Q: The target is the small nuclear ribonucleoprotein Prp3 C-terminal domain-containing protein from Spiruromorpha.

Target sequence: MIFLTWEFQNFVDDEVVVSKVSKQPSDENDVKYARFWIYSHHIYDKIKRKIIDDTANALHLNGFFCSGKPGVIIVEGLRKDCDRFWEQIRTLTWKRITLRHNEEYADSSFLRLGKFREIHFSRVEYLSELKKELVKADLEYGFTLLLNL

Starting minibinder: SLSRAERVLIELNAAIGVLNARMEEEEEEGGEEEEAEEEEEEGLEGMTAEELDDYVDRLMEEYQRLLRAQ

A: All structures and binding effects discussed here are predicted rather than measured.

Q: With the starting binder as the template, what does S1H do?

A: Predicted affinity decreases. Neither serine nor histidine keeps a hold on the target from this terminal loop, so contacts don't explain the loss.

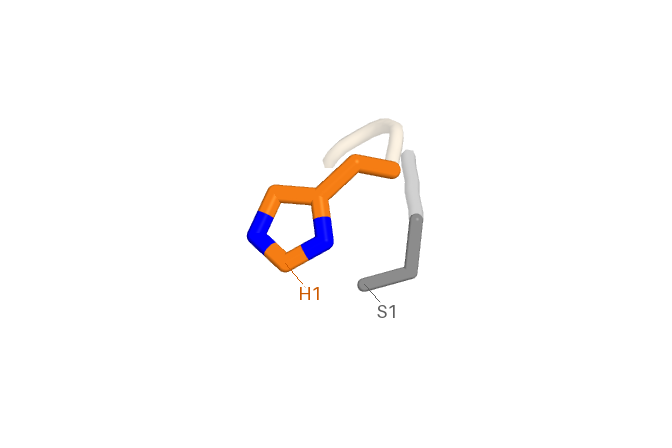
S1H, with the old binder overlaid on the new pose: old side chain gray, new orange, and no target residue (otherwise blue) near enough to draw. These views use one predicted model apiece and draw its polar contacts as dashes; some don't hold up in repeat predictions, and the text doesn't count them.

Q: What about N20M and E28N in helix 1, with V56T in helix 2?

A: The predicted effect is strongly negative. M20 lies against target G68 and Y126 but loses asparagine's hydrogen bonds to target Y44 and the K69 backbone. Position 28 stops grazing target K46, while T56 adds a hydrogen bond to K69. This mutant cannot separate their effects.

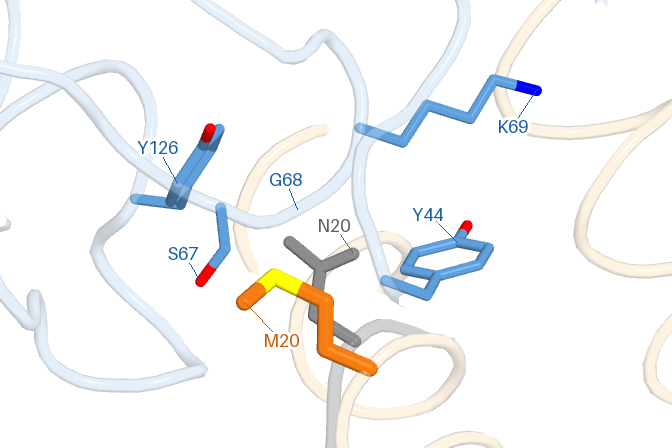
N20M among target Y44, G68, K69 and Y126.

Q: And A21E, E27Q and V56Y together?

A: Predicted affinity decreases sharply. The original residues touch target R123, D45/K46 and K69, respectively. The mutant has no reliable bound model, leaving the cause open.

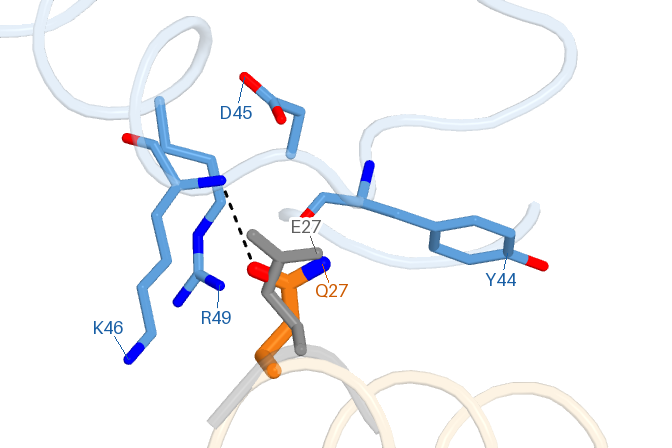
E27Q near target Y44, D45, K46 and R49.

Q: How does D57H fare in helix 2?

A: It has a large negative predicted effect, and its placement is uncertain. D57 hydrogen-bonds to target H41 and forms a salt bridge with target K69, so losing the negative charge probably matters.

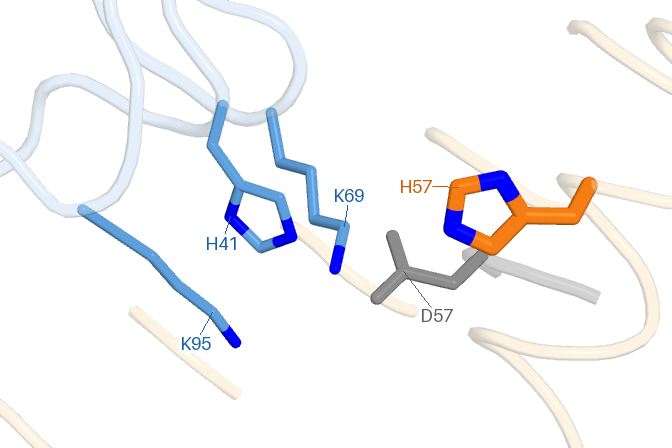
D57H beside target H41, K69 and K95.

Q: What comes of N13A, E28R and Q64M?

A: Predicted affinity decreases. Binder positions 13 and 28 remain marginal contacts. M64 rests against target L147 and L149 but lacks glutamine's hydrogen bond to the L147 backbone, one possible contributor.

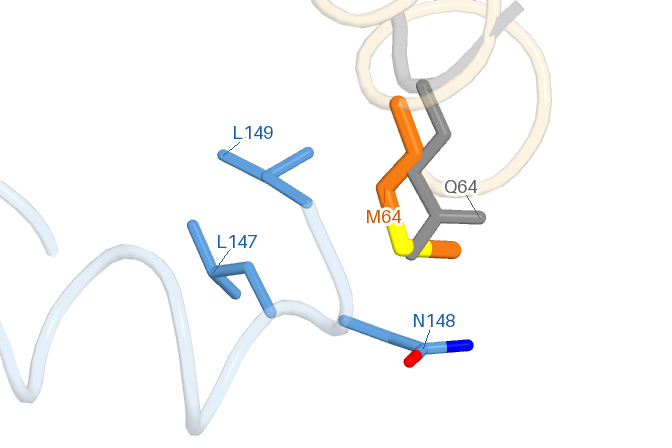
Q64M beside target L147, N148 and L149.

Q: What does V56D do?

A: Predicted affinity decreases greatly. Valine sits against target K69, and although aspartate might seem a natural partner for lysine, no dependable complex emerges. Another acid may be poorly tolerated beside binder D53 and D57.

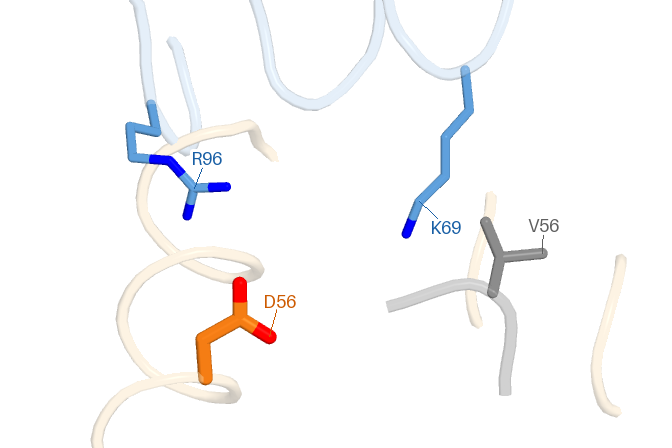
V56D overlaid on the earlier pose, with target K69 and R96.

Q: And I16G, in helix 1?

A: The predicted effect is strongly negative. Glycine gives up isoleucine's hydrophobic contacts with target Y126 and L127 and may also loosen the helix. Elsewhere, binder E27 and Y63 lose contacts with target K46 and L149.

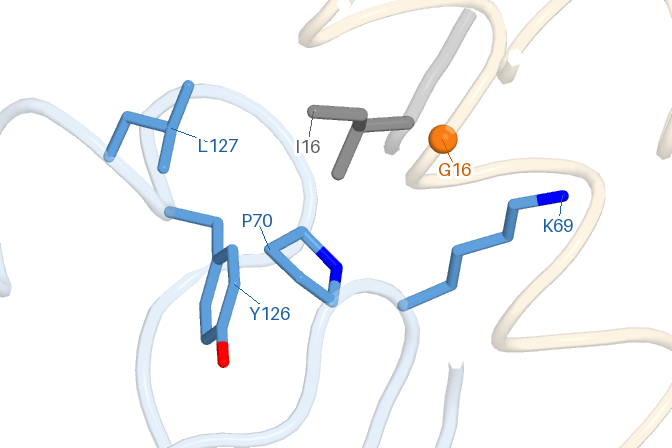
I16G with target K69, P70, Y126 and L127.

Q: What happens with A21Y?

A: Predicted affinity is about the same. Both side chains meet target R123, and the ring finds no additional partner.

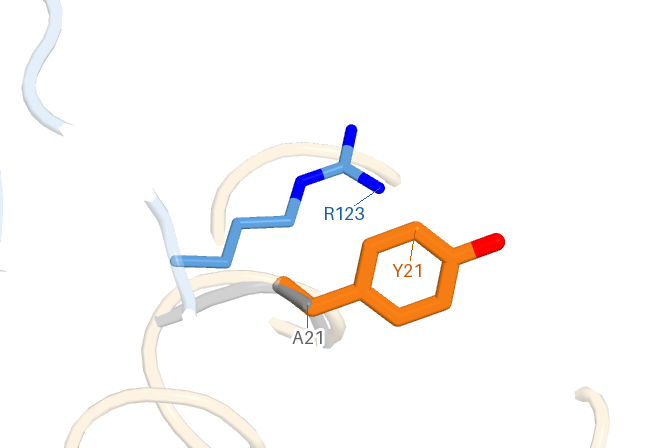
A21Y beside target R123.

Q: What about V56T alone?

A: Predicted affinity increases, and this mutant becomes the template. Threonine keeps valine's branched shape but trades a nonpolar contact with target K69 for a hydrogen bond. That uncharged polar partner seems to suit the lysine, even though binder L19 loosens its contact with it.

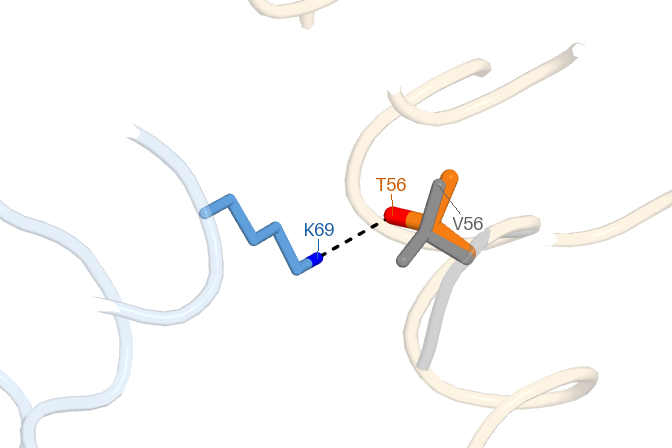
V56T beside target K69.

Q: And N20M alone, on this template?

A: There is a large decrease in predicted affinity. Methionine still touches target G68 but loses the hydrogen bonds to target Y44 and the K69 backbone. Binder E27 and Y63 also lose contacts, while R68 gains one with target L149. In this background, the losses apparently go uncompensated.

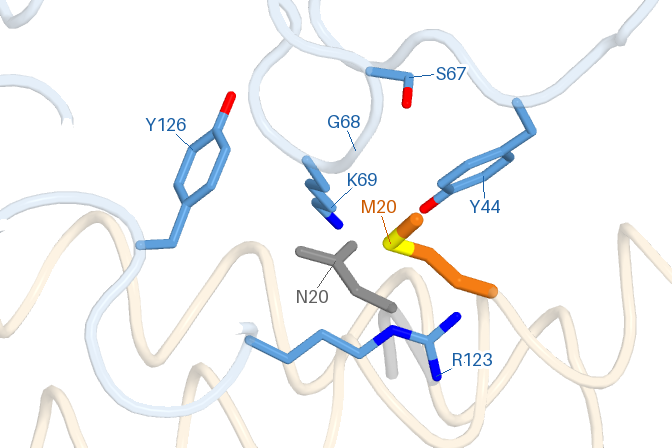
N20M with target Y44, G68, K69, R123 and Y126.

Q: How does A21S compare?

A: The predicted effect is neutral, so alanine stays. Serine keeps the contact with target R123 and adds a hydrogen bond, which may merely replace bonds to water.

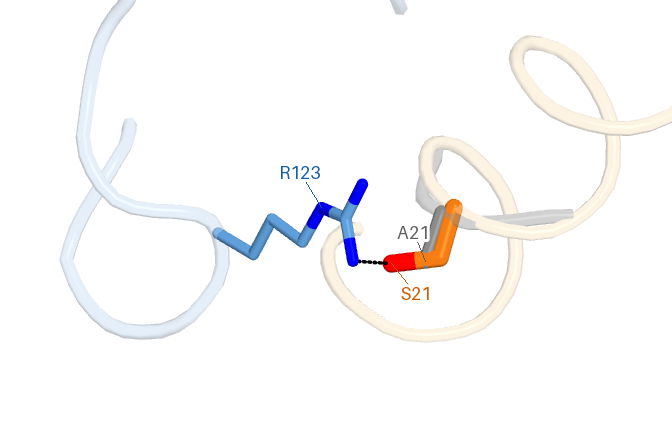
A21S next to target R123.

Q: What about L19G, N20M and R22M, all in helix 1?

A: Predicted affinity decreases steeply. In the template, L19 skims target Y44 and K69, N20 hydrogen-bonds to both, and R22 has no lasting partner. The mutant cannot be placed reliably, so lost bonds and a more flexible helix are only possible explanations.

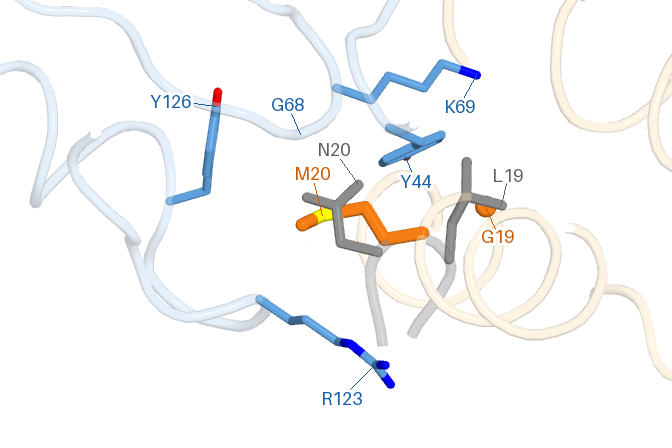
N20M and L19G near target Y44, G68, K69, R123 and Y126.

Q: What does D57V do?

A: Its predicted effect is strongly negative, with no trustworthy bound arrangement. Valine cannot reproduce aspartate's polar bonds to target H41 and K69. Together with D57H, this suggests a need for the carboxylate.

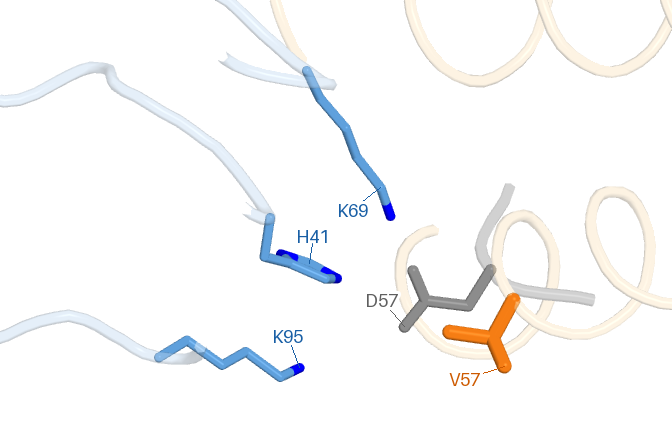
D57V overlaid on the earlier pose, with target H41, K69 and K95.

Q: And L12I, in helix 1?

A: Predicted affinity decreases. Leucine nestles against target L127, whereas isoleucine only brushes it. Both are hydrophobic and equal in size, so the branch position probably matters.

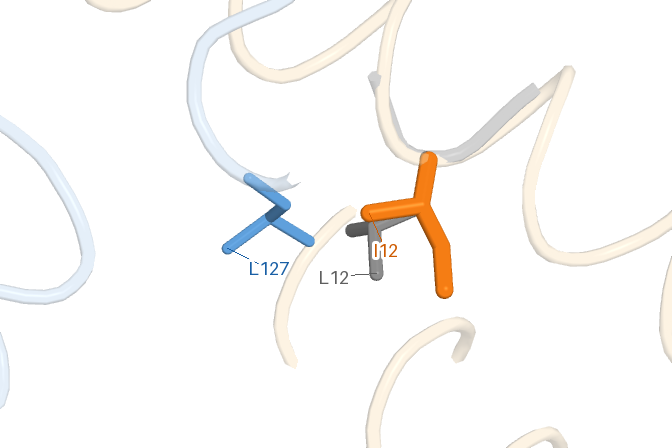
L12I beside target L127.

Q: How do N13Q, T56I and Y63L fare together?

A: The predicted effect is negative. N13 hydrogen-bonds to the target's L127 backbone, and Q13 also reaches target E125 and S128. L63 retains the contact with target L149. However, I56 touches target K69 without hydrogen-bonding, and binder N20 loses its bond to target Y44. Those losses may outweigh the gains.

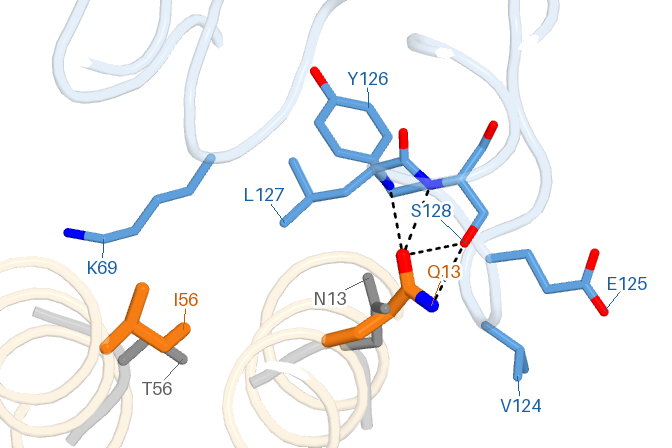
N13Q and T56I with target K69 and V124 through S128.

Q: What about L9F, N13Q and A21E?

A: Predicted affinity increases, and all three helix 1 mutations enter the template. F9 settles against target L127, which leucine hardly reaches. The longer Q13 touches target E125 and hydrogen-bonds to the backbone of Y126, L127 and S128, plus the S128 side chain. E21, like alanine, contacts target R123. Fuller coverage of this stretch plausibly helps, but no mutation is isolated.

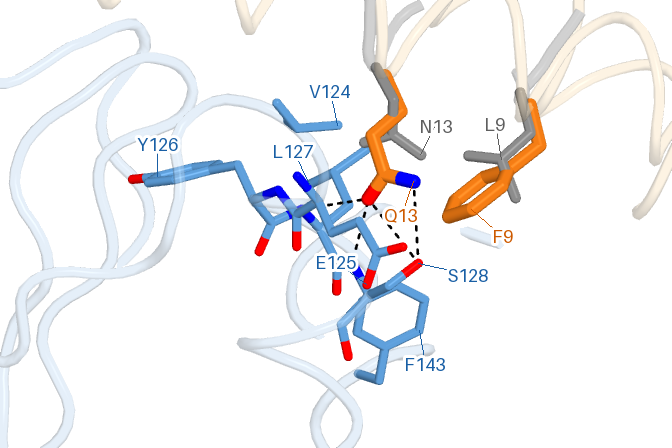
N13Q and L9F with target V124 through S128 and F143.

Q: What happens with M23E?

A: Predicted affinity hardly changes, and methionine stays. Either residue leans on target Y44 from helix 1, perhaps because glutamate's carbon stem offers enough surface.

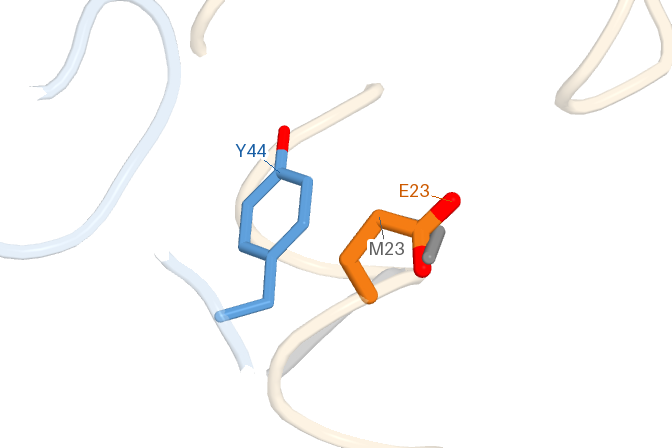
M23E beside target Y44.

Q: And N20M on the current template?

A: The predicted effect is roughly neutral, so N20 stays. The hydrogen bonds to target Y44 and K69 vanish again, but M20 now contacts target R123 and Y126 as well as G68. Binder E27 loses contacts with target Y44 and D45, easing a like-charge encounter with the latter. These shifts may compensate, and the mutation's cost appears to depend on its background.

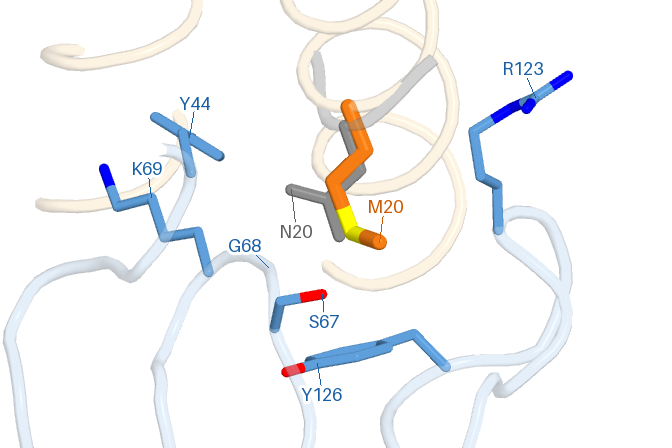
N20M amid target Y44, G68, K69, R123 and Y126.

Q: Which design is best overall?

A: The template carrying L9F, N13Q, A21E and V56T, which has a confidently modelled interface and higher predicted affinity than the start.

Its sequence: SLSRAERVFIELQAAIGVLNERMEEEEEEGGEEEEAEEEEEEGLEGMTAEELDDYTDRLMEEYQRLLRAQ

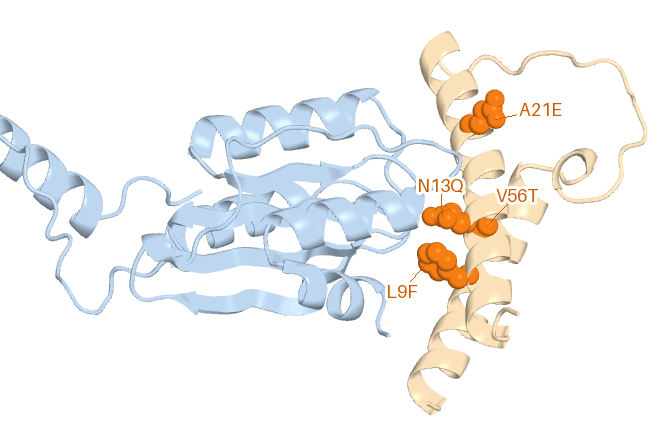
The whole final complex, with the target pale blue, the binder pale orange and side chains changed from the start as orange spheres.

Q: What does this target want from a binder?

A: The predictions favor polar partners around target K69: acidic binder residues at 53 and 57, which also engage target K95 and H41, respectively, and a small, neutral hydrogen-bonding threonine at 56. Around target Y126 and L127, they favor hydrophobic binder residues L12 and I16, with aromatic F9 and backbone-bonding Q13 supported as part of a combination.

Binder N20 ties target Y44 to the K69 backbone and is the safer choice, since methionine matches it in only one background. Positions 21 and 23 tolerate the single mutations tried. In the model, binder E24 also forms a salt bridge with target R123, while binder Y63, Q64, L67 and R68 hold the target's C-terminal end through nonpolar contacts and hydrogen bonds to its backbone.

The predictions argue against removing the binder's acid at 57, adding one at 56, stripping the side chain at 16 or moving the branch at 12. An extra hydrogen bond alone does not guarantee higher predicted affinity.